# Minibinder design against a PemK family protein from Synechococcales

Target sequence: MLQRFDVVLVPFPFVDGDQVKARPAIVLAVGERHGDVLLMFVSSRIDSPLVWDELDLPLKEAGFEQTGLKVSSRARITRLVTLSKSHVKRRIGHLPKTMQKRLRELIIAVLAGT

Starting binder sequence: DEEEREEEKKIILAILFILYNQYVSVVRKLKKMIKNGDDYDDDKLIYLFSELRSLMHAMEYLSREYEKLQ

Modelled complex:
């Protein structure tokens, strides 16, 4: 059963022809009726300075192995996607509590900015 | 637990706000496309409306979840 803060593999959302690629994503919500899932995509692009709406997922943070990710990554909390649960390929991990706390703080902080 | 319920309500509201901002951004793209004249790209138009539909579905679902916590 999927739940918030699970890390999952989902199909790549672009229409790029015949490529079959899966991308990691973090679950934010799971729909009750059809099992739709609300996700944040995870990216290994970490070259630029961290901005206010990015969750940092550093490889060396304690508990990183629980995520199922293989490299330092980021997720942007202001770029959300919905998919049917049937398109989730598999669950690869779960955010450790420190990353969950940081994500909750970032999400709630959105309400302070207008 | 009352504290957990109140925190969950705040998280849902914040996510709804994020989704609303994405919705506004897509609407802005649509307006720009229409103002640019008769050279519409139908595939891009269909994609943008599909994105709006997806955002509306998510906001509707989360609004119902918020109501359940009252």
């Amino acid at each position: 059963m999927l739940q918030r803060f699970d890390v999952v593999l989902v199909p790549f959302p672009f229409v790029d022809g015949d490529q079959v690629k899966a991308r990691p994503a973090i679950v934010l919500a799971v729909g009750e009726r059809h099992g739709d899932v609300l996700l944040m995509f995870v990216s290994s692009r970490i070259d630029s300075p961290l901005v206010w709406d990015e969750l940092d997922l550093p490889l060396k943070e304690a508990g990183f192995e629980q995520t199922g990710l293989k490299v330092s990554s980021r997720a942007r909390i202001t770029r959300l996607v919905t998919l049917s649960k049937s398109h989730v390929k598999r669950r690869i991990g779960h955010l450790p509590k420190t990353m969950q706390k940081r994500l909750r703080e970032l999400i709630i902080a959105v309400l302070a900015g207008t | 637990d009352e504290e957990e319920r109140e925190e969950e309500k705040k998280i849902i509201l914040a996510i709804l706000f994020i989704l609303y901002n994405q919705y506004v951004s897509v609407v802005r793209k649509l307006k720009k496309m229409i103002k640019n004249g008769d050279d519409y790209d139908d595939d891009k138009l269909i994609y943008l409306f599909s994105e709006l539909r997806s955002l509306m579905h998510a906001m509707e679902y989360l609004s119902r979840e918020y109501e359940k916590l009252q």

The site combines a hydrophobic helix face on the target (Ile107, Ile108, Val110, Leu111) with its strand residue Leu38 and loop residues Thr78 and Leu80. Target Arg4, Arg104 and Glu32 add charge. The 70-residue binder starts with helix 1 along the hydrophobic surface and helix 2 beside target Val30 to Glu32.

All structures and changes in binding here are computed, not measured. Swaps are always in the binder, and each variant is compared with the parent sequence, the best design up to that point.

1. Leu19→Val shortens a helix 1 side chain that rests on target Leu38 and Leu80. The swap makes predicted binding weaker. Val19 keeps Leu38 but loses Leu80, while binder Ile15 settles against target Ile107. Leucine's reach probably lets it bridge the two target leucines, and Leu19 stays.

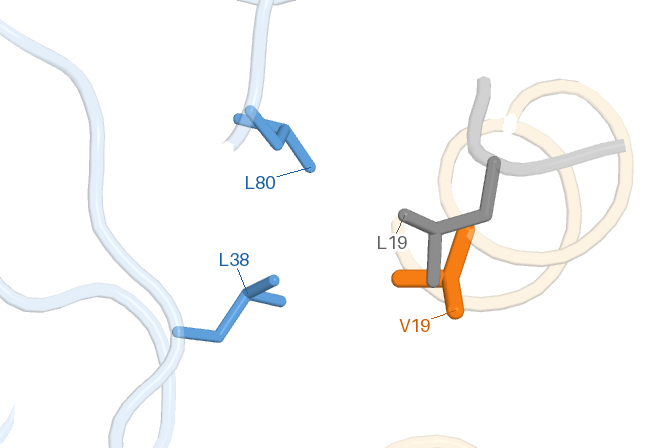
Leu19→Val beside target Leu38 and Leu80, with the old side chain gray, the new one orange and target residues blue. Throughout, dashed lines are the polar contacts of just the one model drawn; some don't hold up in repeat predictions, and the text doesn't count them.

2. Glu7→Trp, Glu8→Asp and Ile11→Trp alter the early turns of helix 1. Glu7 and Glu8 form salt bridges with target Arg104 and Arg4 respectively, and Ile11 lies against target Arg104 and Ile108. Versus the parent sequence, this variant is predicted to bind far worse. It has no reliable placement on the target. Disrupted charge pairs and crowding by the tryptophans are both plausible causes, and the swaps are dropped.

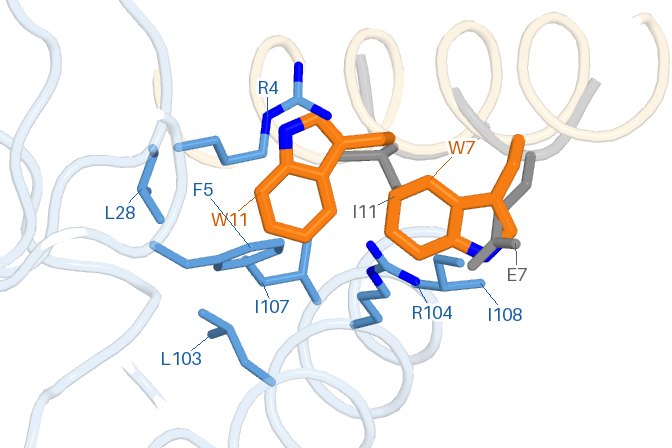
Ile11→Trp and Glu7→Trp near target Arg4, Arg104, Ile107 and Ile108.

3. Leu19→Tyr and Tyr61→Ile change both helices. Leu19 touches target Leu38 and Leu80, while Tyr61 covers target Val30 and Gly31 and hydrogen-bonds to the Val30 backbone. The variant's computed affinity comes out far behind that of the parent sequence. Its position is uncertain, so the cost could lie in extra bulk at 19, the missing hydroxyl at 61, or both. Neither swap is kept.

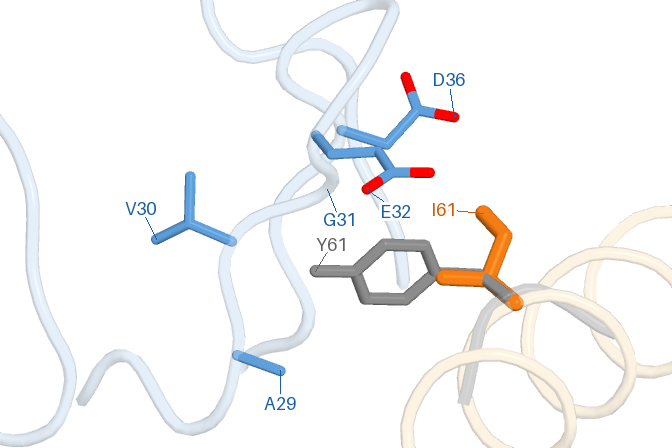
Tyr61→Ile, laid onto the parent's pose, near target Val30, Gly31 and Glu32.

4. Leu13→Ala, Ile18→Leu and Gln22→Ala all fall in helix 1. Leu13 grazes target Leu111, Ile18 sits among target Thr78, Leu80 and Val110, and Gln22 leans on Leu80 and hydrogen-bonds to its backbone. The binder bearing these swaps greatly underperforms the parent sequence in the prediction. No dependable pose emerges, and the variant is discarded. Alanine cannot make glutamine's hydrogen bond, though altered packing may matter as much.

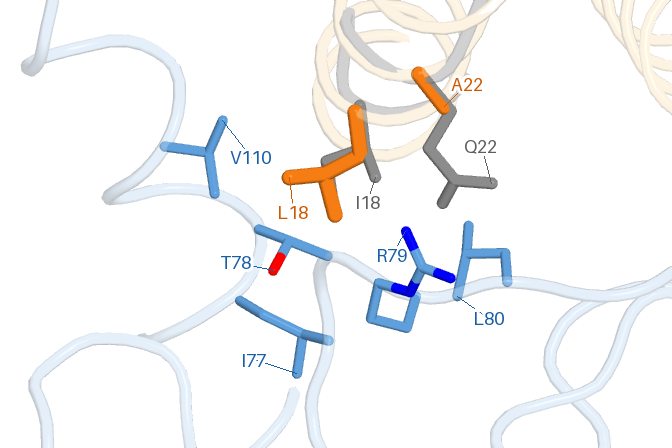
Ile18→Leu and Gln22→Ala, laid onto the parent's pose, near target Thr78, Leu80 and Val110.

5. Ala14→Val enlarges a helix 1 residue pressed against target Ile107 and Leu111. Modelled binding after this swap is much weaker. The new contacts cannot be assigned, but a branched side chain probably does not fit where the helices approach so closely. The parent sequence stands.

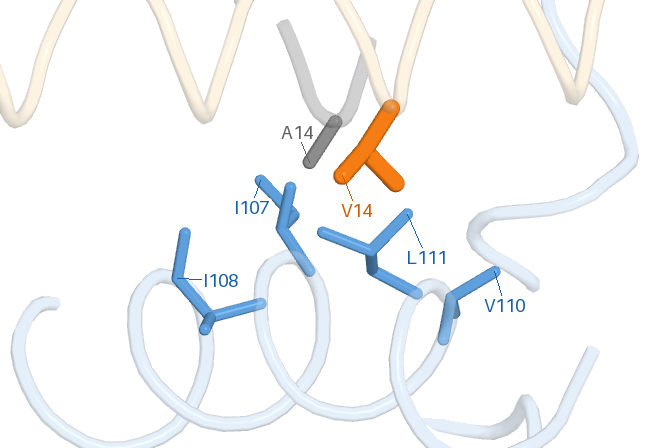
Ala14→Val facing target Ile107, Ile108, Val110 and Leu111.

6. Glu8→Leu and Glu65→Asn remove two negative charges. Glu8 pairs with target Arg4, whereas Glu65, in helix 2, sits near the like charge of target Glu32. Our model estimates that the swaps diminish binding. The bound arrangement is unclear, but losing the salt bridge may outweigh any relief from repulsion. Both glutamates stay.

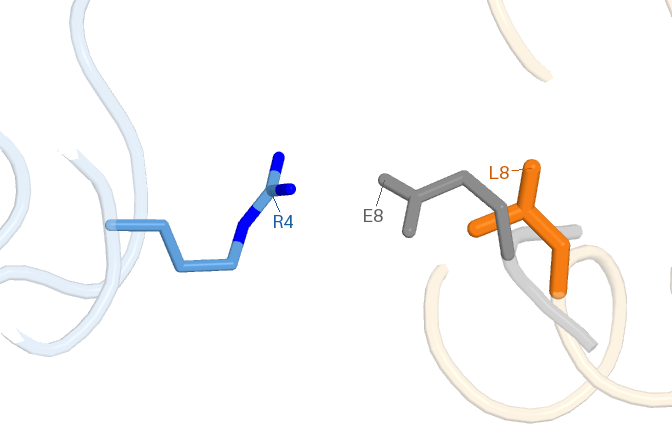
Glu8→Leu beside target Arg4.

7. Phe17→Ala comes with Leu62→Trp. In helix 1, Phe17 covers target Val110, Leu111 and Thr114, and in helix 2, Leu62 just reaches target Ala29 and Leu38. Together the swaps make predicted binding much weaker. With no trustworthy pose, lost hydrophobic contact at 17 cannot be separated from possible crowding at 62. Both are dropped.

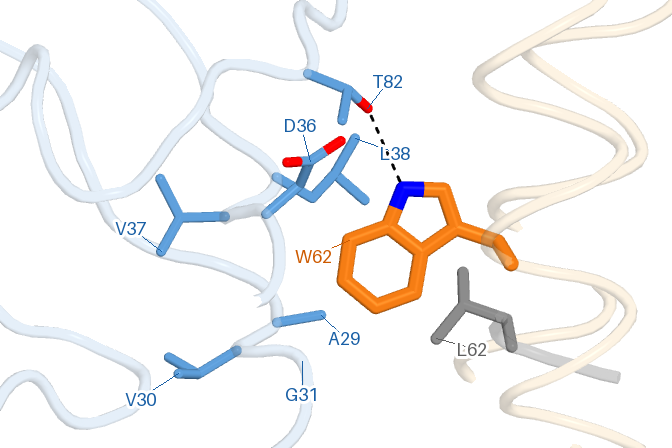
Leu62→Trp near target Ala29, Asp36, Leu38 and Thr82.

8. Lys10→Asn and Leu62→Ile change two marginal contacts: Lys10 in helix 1 brushes target Leu111, and Leu62 brushes target Ala29 and Leu38. Versus the parent sequence, the variant is expected to bind about equally well. Asn10 remains peripheral and Ile62 rests on Leu38, while binder Tyr61 gains contact with target Asp36 and a hydrogen bond to the Leu38 backbone. These additions bring no evident benefit, and the parent sequence stands.

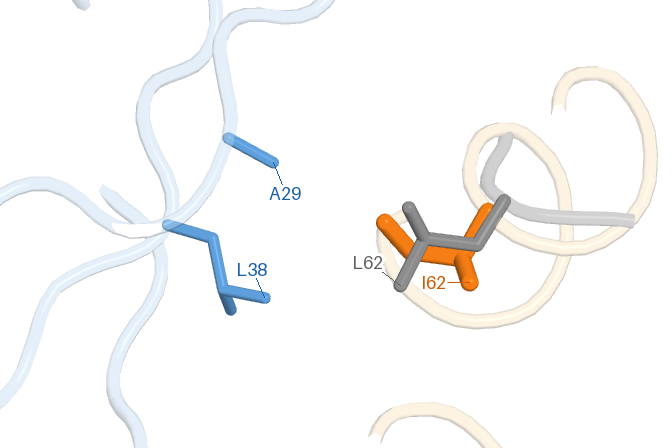
Leu62→Ile beside target Ala29 and Leu38.

9. Ala14→Val, Leu62→Phe and Glu65→Asp are combined. Ala14 faces target Ile107 and Leu111, Leu62 skims target Ala29 and Leu38, and Glu65 neighbours target Glu32. Predicted affinity comes out far behind that of the parent sequence. The variant cannot be placed with confidence and is discarded. Val14 alone is damaging in variant 5, so this says little about the other swaps.

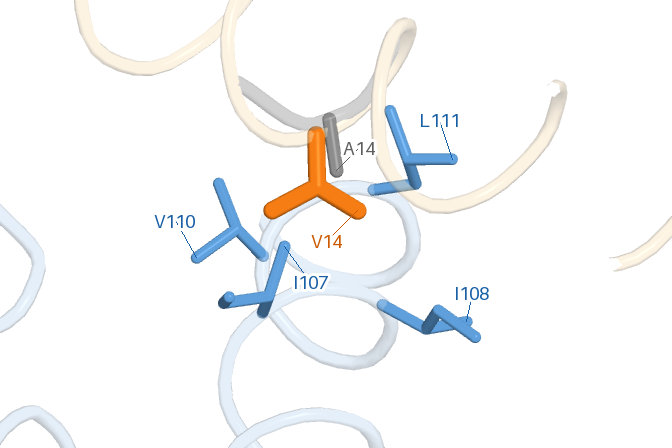
Ala14→Val, laid onto the parent's pose, near target Ile107 and Leu111.

10. Ile15→Leu reshapes a helix 1 residue in light contact with target Leu38, Leu80 and Ile107. The binder bearing it is predicted to outperform the parent sequence. Leu15 sits firmly on Ile107, although binder Phe17 loses target Thr114. Moving the branch away from the backbone probably improves the fit, and leucine also suits a helix better. This variant becomes the parent sequence.

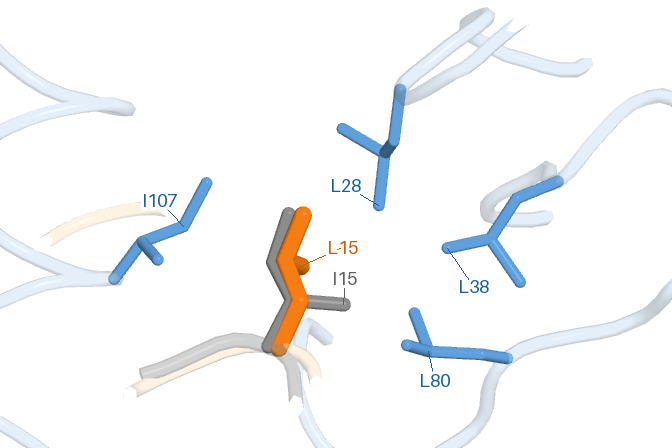
Ile15→Leu among target Leu28, Leu38, Leu80 and Ile107.

11. Glu8→Lys reverses the charge that pairs with target Arg4. Computed binding after the swap is much weaker. No reliable pose is found, but attraction has presumably become repulsion, consistent with the smaller loss in variant 6, where this position is neutral. Glu8 stays.

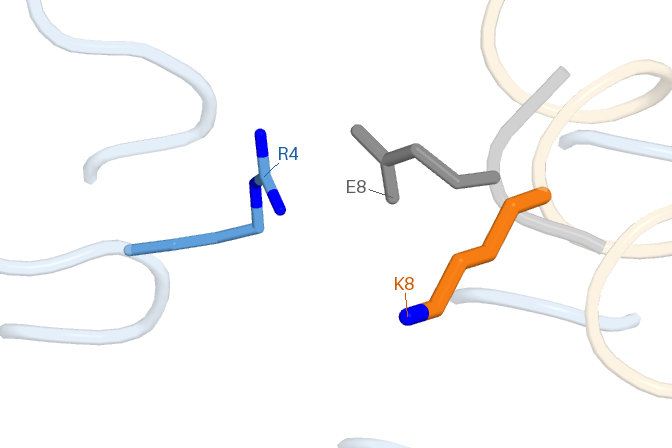
Glu8→Lys beside target Arg4.

12. His57→Asn replaces a helix 2 residue that only grazes target Asp36. Our model estimates that binding is essentially unchanged. Asn57 makes the same faint contact, suggesting that this edge position contributes little. The swap is not adopted here.

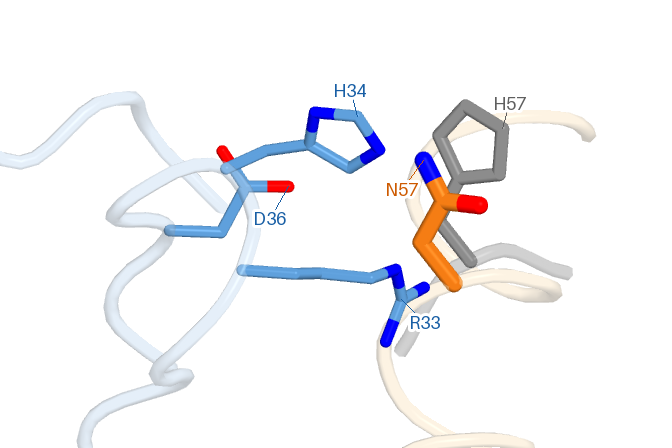
His57→Asn near target Arg33, His34 and Asp36.

13. Lys10→Leu, Tyr47→Phe and Tyr61→Glu come together. Lys10 now lies on target Ile108, Tyr47 in helix 2 has no lasting target contact, and Tyr61 meets target Val30 and Gly31. The variant's predicted affinity comes out ahead of the parent's. Leu10 keeps Ile108, and Phe47 stays off the interface. Glu61 gives up the Val30 hydrogen bond and touches target Gly31 and Arg33. Binder Arg64 also reaches Arg33, while binder Ile18 loses target Ile77. A nonpolar partner for Ile108 and an acid near Arg33 may both help, but neither is tested alone. All three swaps are carried forward.

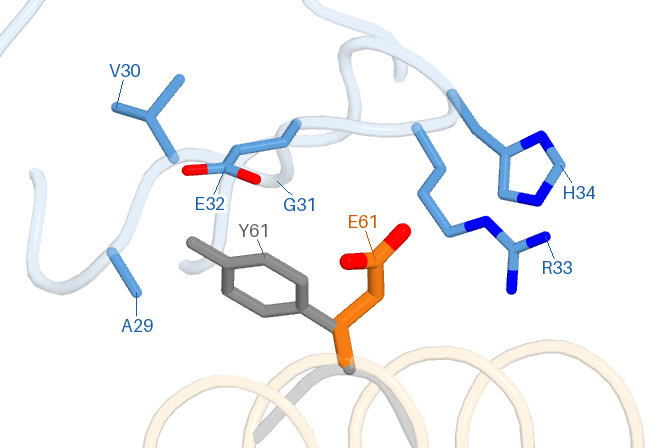
Tyr61→Glu near target Val30, Gly31, Glu32 and Arg33.

14. Ile11→Val is joined by Ser50→Tyr and Ala58→His in helix 2. Ile11 rests on target Arg104 and Ile108, Ser50 has no consistent partner, and Ala58 just reaches target Thr82. The resulting binder is predicted to underperform the parent sequence by a wide margin. Val11 adds target Ile107, and Tyr50 remains free. His58 meets target Asp36, Val37 and Leu38, and both it and binder Ser54 hydrogen-bond to Thr82. However, binder Ile18 loses target Thr78, and binder Leu19 loses target Leu80. The larger histidine may lever helix 1 off that loop, though the cause is not isolated. None of the swaps is kept.

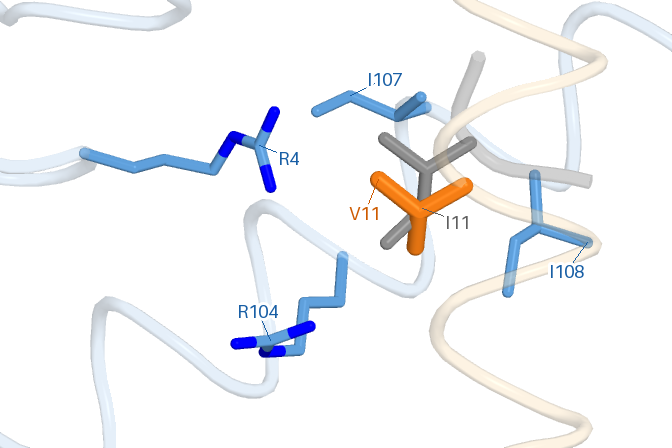
Ile11→Val among target Arg4, Arg104, Ile107 and Ile108.

15. Ala14→Gly is paired with His57→Asn. Ala14 presses on target Ile107 and Leu111, and His57 now touches target His34. Predicted binding after these swaps is stronger. Gly14 only skims the target helix and Asn57 has no stable contact, but binder Ile11 gains target Ile107 and binder Ile18 regains target Ile77. Glycine may let helix 1 settle closer. That fits variants 5 and 12, although Gly14 is never tested alone. Both swaps enter the parent sequence.

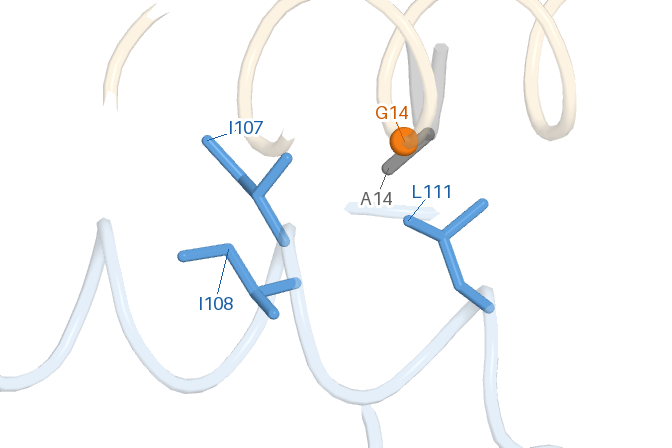
Ala14→Gly facing target Ile107, Ile108 and Leu111.

16. Phe17→Ile and Lys44→Tyr change a ring that lies on target Val110 and a helix 2 residue with no regular target contact. Our model estimates no real change in binding. Ile17 touches target Val110 and Leu111, and Tyr44 stays free. Binder Leu10, Asn57 and Glu61 pick up packing against target Leu111, His34 and Arg33 respectively. An aliphatic side chain apparently can serve at 17, but the parent sequence is retained.

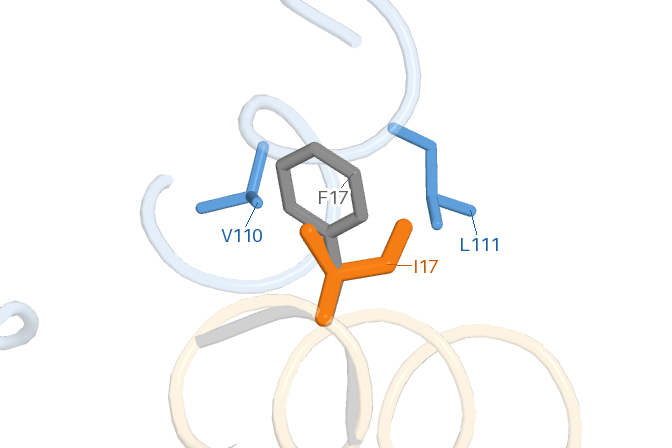
Phe17→Ile beside target Val110 and Leu111.

The best design is variant 15, which is predicted to bind far better than the starting binder and has a confidently modelled interface. It carries Lys10→Leu, Ala14→Gly, Ile15→Leu, Tyr47→Phe, His57→Asn and Tyr61→Glu.

Final binder sequence: DEEEREEEKLIILGLLFILYNQYVSVVRKLKKMIKNGDDYDDDKLIFLFSELRSLMNAMEELSREYEKLQ

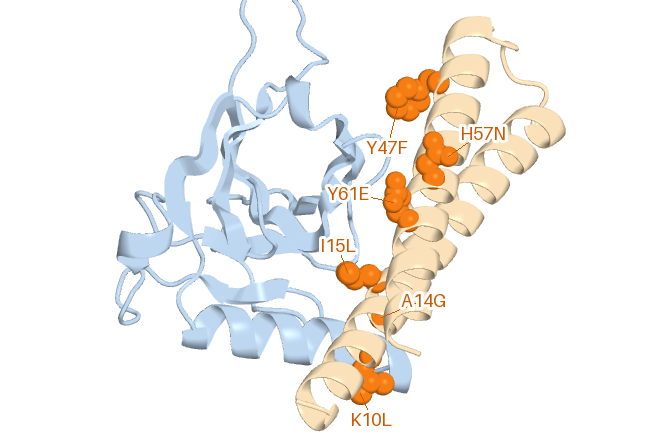
The final complex, with the target pale blue, the binder pale orange and side chains that differ from the start as orange spheres.

The predictions favor a closely fitted hydrophobic face on binder helix 1. Leu10, Ile11, Leu13 and Phe17 cover the target helix, and Leu15 spans target Leu28, Leu38 and Ile107. Binder Ile18 and Leu19 hold the loop around target Leu80, whose backbone hydrogen-bonds with binder Gln22. Leucine is preferred at 15 and 19, position 14 needs a very small residue, and 17 appears to accept either phenylalanine or isoleucine.

They also favor acids facing the target's arginines: binder Glu7 at Arg104 and, with clearer evidence, binder Glu8 at Arg4. On helix 2, Glu61 hydrogen-bonds to the backbone of target Glu32 and Arg33. The clearest things to avoid are valine at 14 or 19 and a positive charge at 8. Added bulk at 7, 11, 19, 58 or 62 is also suspect, though it is only tried alongside other swaps.